A binder at this site had to satisfy a charged glutamate and the exposed backbone of a strand while also covering the nonpolar side chains of a neighbouring loop and helices. The site belonged to the methylated-DNA--protein-cysteine methyltransferase of an unclassified Veillonella, and the binder was a nanobody. All structures and outcomes described here were computed, not measured.

Target sequence: MSIIYTTYESPLGTLTLYATASALVGLTFPTQSVNFQEPVVIDKTISSPILQQTIQWLDQYFVGQVPTMMIPLAPQGTTFQQKVWSQLQHIPYGTSLTYGELSQRVFNSPIPKGAQAIGSAVGANPISLIIPCHRVLGKGKALTGYTGGLSIKRALLSIENISFVDK

Starting nanobody: QVQLVETGGGLVQPGGSLRLSCTASGFNFKIYRMNWVRQAPGKGLEWLSGIYGLIGATYYADSVKGRFTISRDNAKNTLYLQMNSLQPDDTAVYFCARTRIGYRADDFDYWGQGTQVTVSS

A model of the two together, with the target as the first chain:
Amino acid sequence: MSIIYTTYESPLGTLTLYATASALVGLTFPTQSVNFQEPVVIDKTISSPILQQTIQWLDQYFVGQVPTMMIPLAPQGTTFQQKVWSQLQHIPYGTSLTYGELSQRVFNSPIPKGAQAIGSAVGANPISLIIPCHRVLGKGKALTGYTGGLSIKRALLSIENISFVDK
Amino acid sequence: QVQLVETGGGLVQPGGSLRLSCTASGFNFKIYRMNWVRQAPGKGLEWLSGIYGLIGATYYADSVKGRFTISRDNAKNTLYLQMNSLQPDDTAVYFCARTRIGYRADDFDYWGQGTQVTVSS
């Protein structure tokens, strides 16, 4: 089974979209990369229904709408990473969690734990934007690291009208 | 209605400078990559420079790198091109153009009317 990709010109740079026949497996900003074991081939004609649906999702997002498409997602990662990314998907458009709140959900715990592991998993998100790791902020809504770069995170938060403290 | 209006063209001597402006209306200017493109007499279109609105990244054709500087003021919905060290082969109509958001955004969806730049002694 191969992975096909295409590019999307966005307000934040050229995005790269990666899909199998059945699911989206990657969405990267220009400063990110992902490695796949499968062969990766360009989709010159955008023949993939998954890539077509993802393009439509992005079209809505970047004009300030809440996208309505249900995109099947299959991010590749460890069991722990998958659990973190699943919790990220539950953060609604226009809202945020702190890393501590995310930790509580991931571990089903009243006390935050595993801060380094949570941060590392959030940063390893292979499907940026659609798995909304940009909606996770530091204590007090502090703007903190983002694998795509802080300028991209700031822009995504602004598009969704999510308040944050910029230091 | 999407509208792009270029100003600032004119006659300048070799080695001179000009600053072009492009005022945008009718769309959310800050989310679009904006570009400068020129057409010299009897020639095709030549892309010169582009700038992203939200992240501010800039790009230049090799032919103008180091001489031209693209910038934008999102509060004024205005795109700029500072052109230095102008030579006669920079003589052209200069267009402001908007990049389409989406896949295969290698075409521009809206263009200004253009402003004439003439470099002659």

Residues are numbered sequentially along each chain, not by an antibody scheme. At the start, the nanobody's CDR1 touched target E9 and P11, and CDR2 lay across target residues 9 to 13 and an adjacent helix. CDR3 ran beside the strand carrying E9. Each variant was made from the best design so far, called the template, and compared with it.

The first variant changed I to Y at position 101 in CDR3, where isoleucine rested against target Y8 and P11. It ranked about level with the template and was not kept. Tyrosine touched target E9, S10 and P11, and binder R104 gained a backbone hydrogen bond to target T7, but binder Y52 lost its hydrogen bond to E9. Such gains and losses may have cancelled.

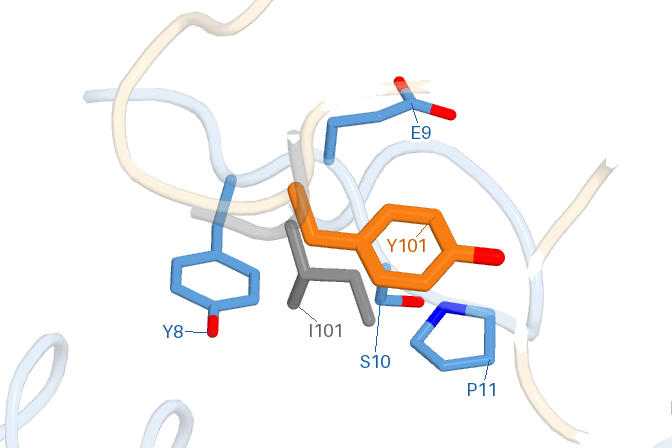
I to Y at position 101, with the old side chain in gray, the new one in orange and target Y8, E9, S10 and P11 in blue. In every panel, a dashed line is a polar contact in that particular model; the text goes by what most predictions agree on, which may be fewer bonds.

In CDR2, L to F at position 54 replaced a leucine lying against target P11, L12, A155 and I159. Computed binding went down. Phenylalanine reached the same residues, so the contacts alone did not explain the drop, though a rigid ring may have fitted this nonpolar patch less comfortably.

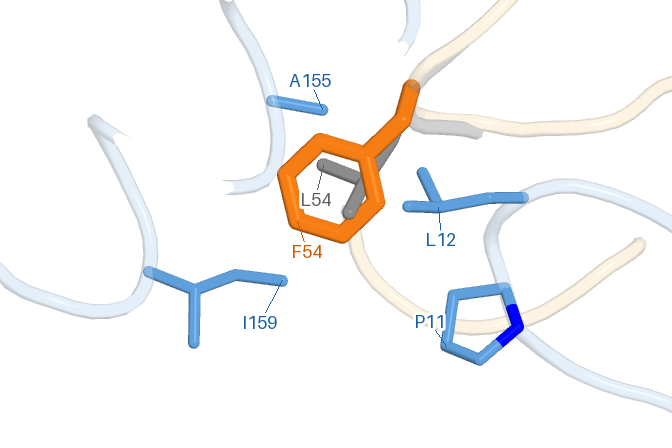
L to F at position 54, beside target P11, L12, A155 and I159.

Next came I to W at position 31, a CDR1 residue that touched only target P11. This variant ranked higher and became the template. Tryptophan kept P11 and extended to target F62 and I159, suggesting that its broad indole ring covered nonpolar surface beyond the reach of isoleucine.

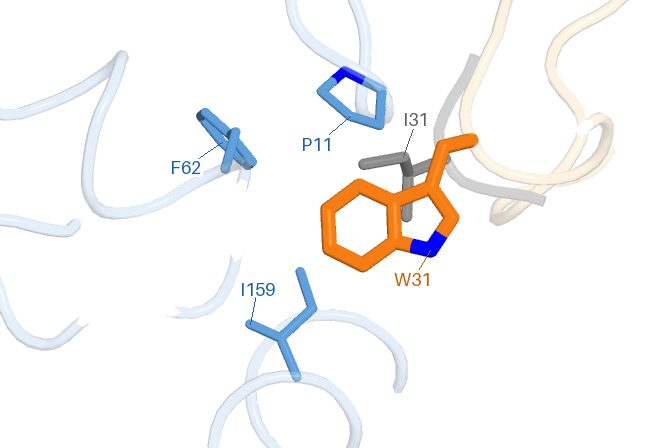
I to W at position 31, with target P11, F62 and I159.

The change L to M at position 54 acted on a leucine that now touched just target P11 and L12. Computed binding went up, and the change was carried forward. Methionine held both contacts and recovered target A155 and I159. Its flexible, unbranched chain probably adapted well to the space between the target's loop and helix.

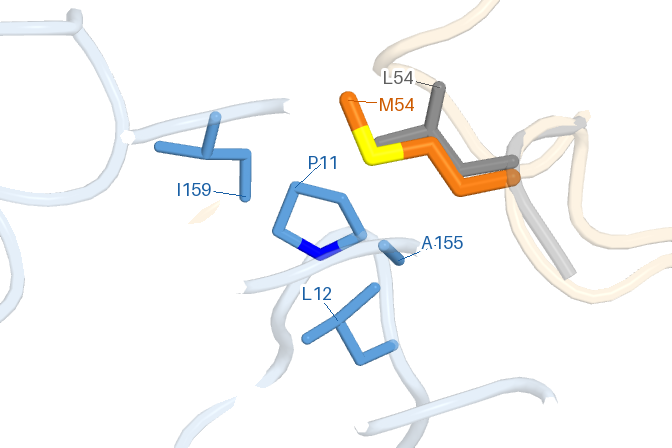
L to M at position 54, among target P11, L12, A155 and I159.

One variant combined Y to F at position 52 in CDR2 with A to P at position 105 in CDR3. The tyrosine had hydrogen-bonded to target E9 and lain against E9, P11 and G13, while the alanine also touched E9. The pair ranked far lower. Phenylalanine lost the hydrogen bond and P11, and proline only grazed target T7. Binder W31 lost a contact it had acquired with target V63, and binder M54 lost target I159, although binder R33 regained its original salt bridge to E9. This variant alone could not apportion the blame.

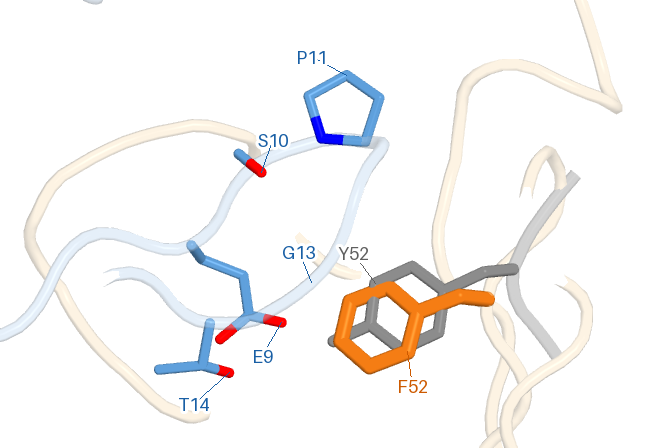
Y to F at position 52, near target E9, P11 and G13.

Y to F at position 52 was then made alone, removing only the hydroxyl that bonded to target E9. Computed binding fell steeply, and the nanobody could not be placed reliably on the target. The hydroxyl, a good hydrogen-bond donor to a carboxylate, therefore seemed to be an anchor, and its loss was enough for a large drop without the proline.

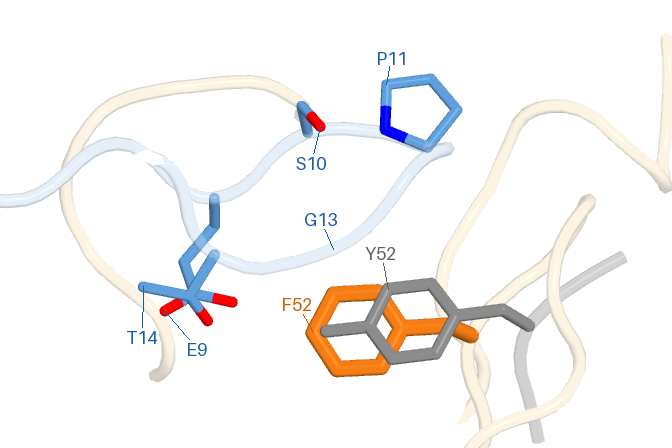
Y to F at position 52 alone, with target E9, S10, P11, G13 and T14.

G to R at position 102 put a side chain on the CDR3 glycine whose backbone hydrogen-bonded to that of target E9. The variant ranked far below the template, with no dependable bound arrangement to inspect. Backbone pairing draws two chains close together, and there was plausibly no room for arginine.

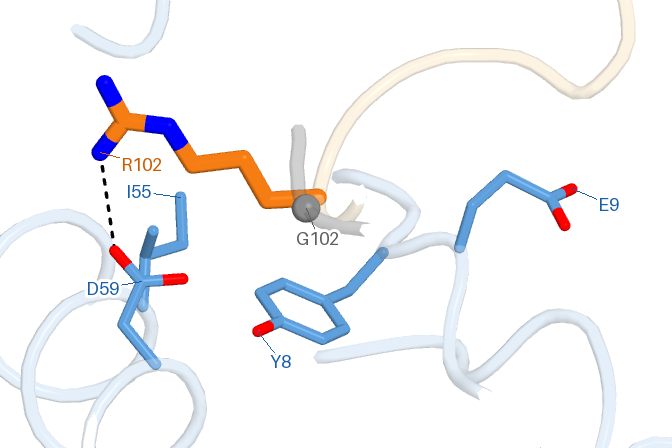
G to R at position 102, near target Y8, E9, I55 and D59.

Y to H at position 52 substituted a smaller polar ring for the tyrosine on target E9, P11 and G13. Computed binding went down sharply. Histidine hydrogen-bonded to target E9 and T14, and binder R33 formed its salt bridge, but position 52 no longer touched P11. Binder W31 and M54 also lost target V63 and I159, respectively. A bond to E9 was apparently insufficient without tyrosine's reach and its seat against the proline.

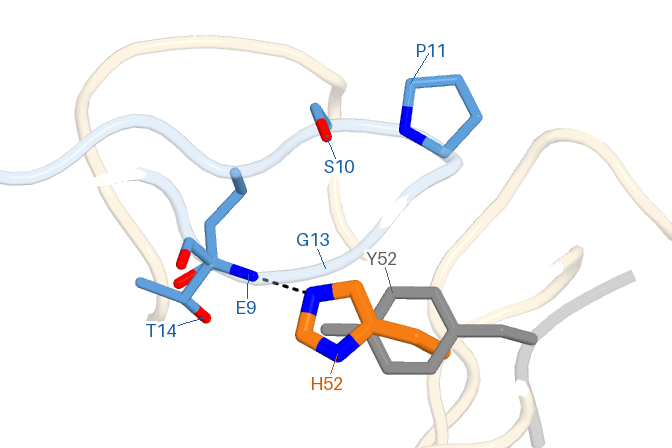
Y to H at position 52, beside target E9, P11, G13 and T14.

Another variant joined R to K at position 33 in CDR1 with Y to F at position 52. In the template, the arginine only brushed target E9, while the tyrosine hydrogen-bonded to it. The result ranked much lower. Lysine made a salt bridge to E9, but phenylalanine retained only target G13. The charge pair evidently could not stand in for the tyrosine.

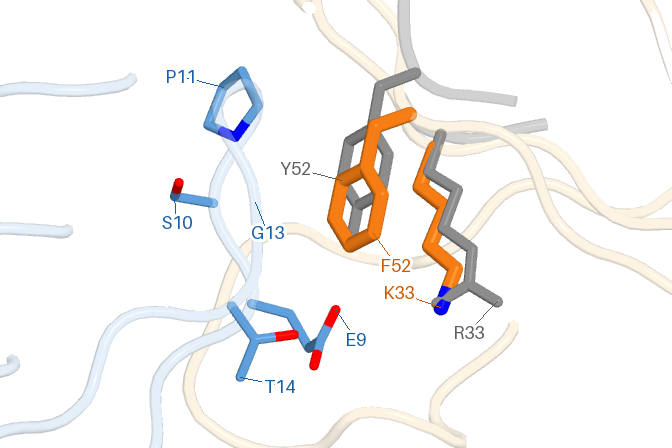
R to K at position 33 and Y to F at position 52, with target E9, P11 and G13.

Y to F at position 52 was also paired with I to T at position 55, altering both the partner of target E9 and a CDR2 isoleucine that leaned on target L12 and I152. Computed binding dropped a long way, and no trustworthy placement emerged. Since phenylalanine had done this unaided, the effect of threonine remained unknown.

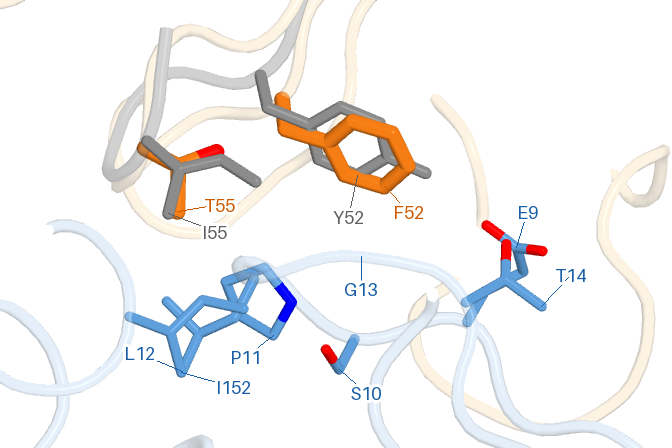
Y to F at position 52 and I to T at position 55, near target E9, P11, L12 and I152.

R to K at position 33 was next combined with G to D at position 56 in CDR2. The arginine had marginal contact with target E9, and the glycine had no consistent partner. This variant ranked higher, and both changes entered the template. Lysine merely grazed E9, aspartate did the same to target S151, and binder M54 lost target A155. These contacts did not account for the gain, and neither change could be credited separately.

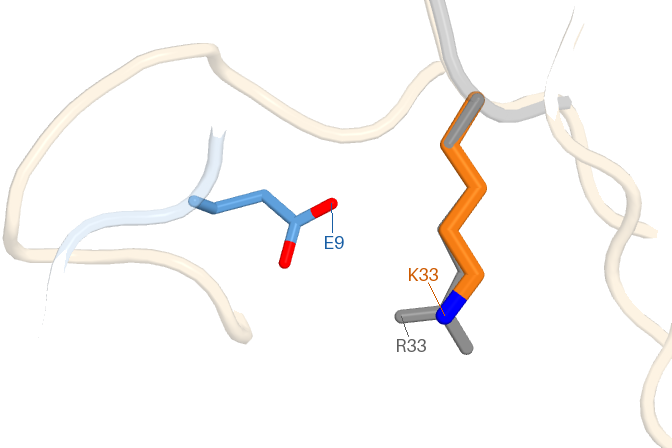
R to K at position 33, beside target E9.

In CDR3, Y to F at position 103 took the hydroxyl from a ring resting on the target's I46 and I55. Computed binding was essentially unchanged, and the template kept tyrosine. Phenylalanine made the same contacts. In contrast to position 52, the ring appeared to do the work here, as would be expected against two nonpolar side chains.

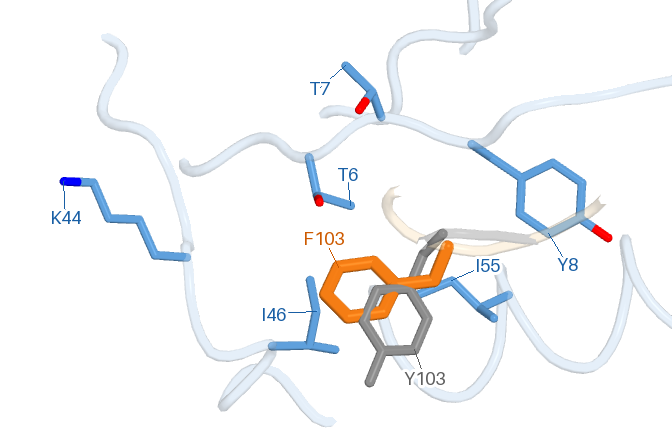
Y to F at position 103, with target Y8, I46 and I55.

I to P at position 55 altered the binder's own I55, which by then touched only target L12. The variant ranked far lower. Proline still met L12, but binder Y52 and M54 both lost target P11, and binder W31 lost target V63. Proline restricts the backbone and lacks an amide hydrogen, so it may have reshaped CDR2 and displaced its neighbours.

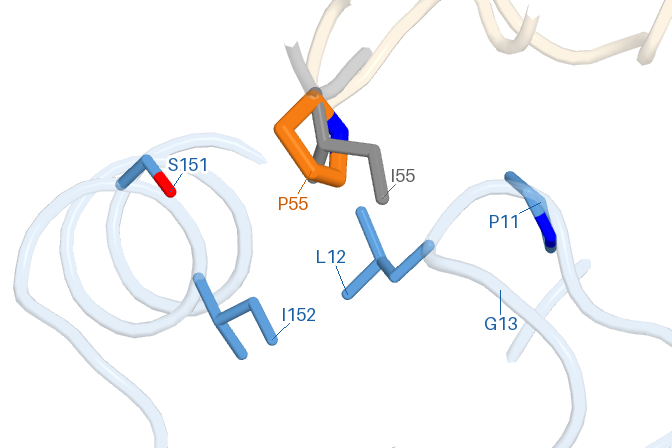
I to P at position 55, near target P11, L12, G13 and I152.

M to F at position 54 exchanged the methionine on target P11, L12 and I159 for an aromatic ring. Computed binding went down, even though phenylalanine added target A155 and binder W31 reached target G64. Phenylalanine had now ranked below both leucine and methionine, which suggested that side-chain shape mattered more here than how many residues were touched.

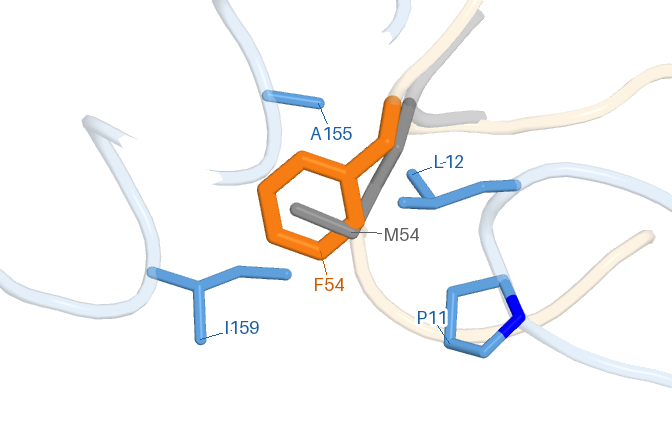
M to F at position 54, among target P11, L12, A155 and I159.

With Y to N at position 52, a short amide replaced the ring that spanned target E9, P11 and G13. A large fall in computed binding followed. Asparagine only skimmed target S10 and G13, although binder M54 regained target A155. An amide can donate hydrogen bonds, but this one was probably too short to reach E9 and too small to cover P11.

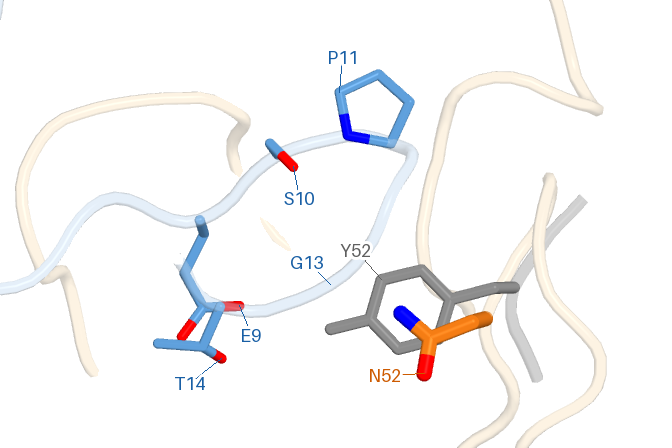
Y to N at position 52, with target E9, S10, P11 and G13.

I to Y at position 55 came together with D to L at position 56. The isoleucine had lain against target L12, and the aspartate had lightly touched target S151. This pair ranked lower than the template. Tyrosine kept L12 and added target G13, while leucine found no steady partner. The cost could have come from the bulkier ring, from trading a charge for an unused nonpolar group, or from both.

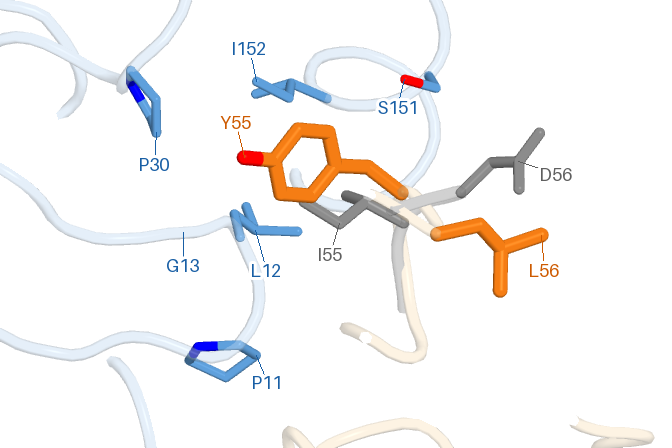
I to Y at position 55 and D to L at position 56, near target L12, G13, S151 and I152.

I to V at position 101 and G to A at position 102 altered the CDR3 segment that touched target Y8 and P11 and paired with the backbone of target E9. Computed binding went down greatly. Alanine preserved the backbone bond, but valine lost Y8 and binder W31 lost target V63. A need for glycine would fit the earlier arginine result, though the shorter valine could also have been responsible.

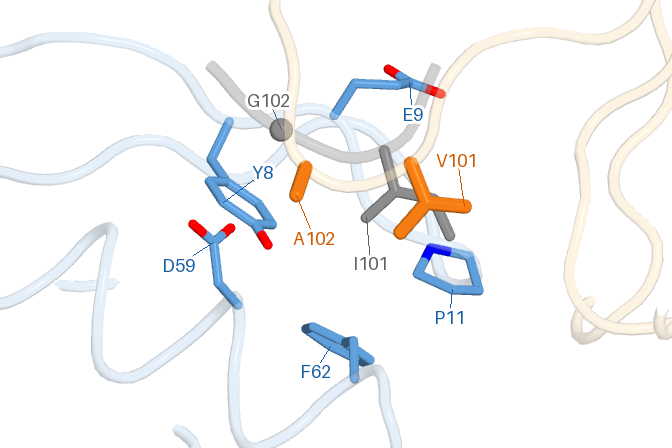
I to V at position 101 and G to A at position 102, with target Y8, E9 and P11.

The best design overall carried I to W at position 31, R to K at position 33, L to M at position 54 and G to D at position 56. It ranked far higher than the starting nanobody, and its interface was predicted with confidence.

Final nanobody: QVQLVETGGGLVQPGGSLRLSCTASGFNFKWYKMNWVRQAPGKGLEWLSGIYGMIDATYYADSVKGRFTISRDNAKNTLYLQMNSLQPDDTAVYFCARTRIGYRADDFDYWGQGTQVTVSS

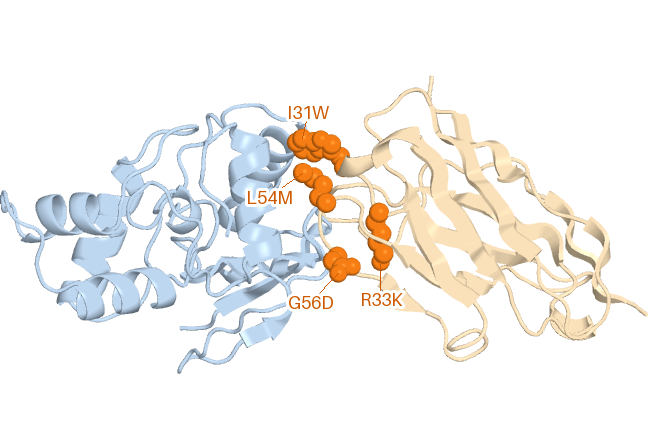
The whole final complex, with the target in pale blue, the binder in pale orange and the side chains that differ from the start as orange spheres.

The predictions favored a binder that held target E9 in two ways, by its side chain through binder Y52 and by its backbone through binder G102, with binder T99 and A105 alongside. Around target P11 and L12 they favored well-fitted nonpolar groups: a large aromatic at position 31 reaching target F62, V63 and I159, a flexible methionine at 54, and the retained isoleucines at 55 and 101. Either tyrosine or phenylalanine served at 103 against the target's I46 and I55. Lysine at 33 and aspartate at 56 were favored as a pair, for reasons the contacts left open.

The changes to avoid, by these predictions, were replacing the tyrosine at 52, even with a close relative, and placing phenylalanine at 54 or proline at 55. Both variants with a side chain at 102 also ranked far lower. Neither an added salt bridge nor extra hydrogen bonds restored computed binding once the tyrosine spanning target E9 and P11 was gone.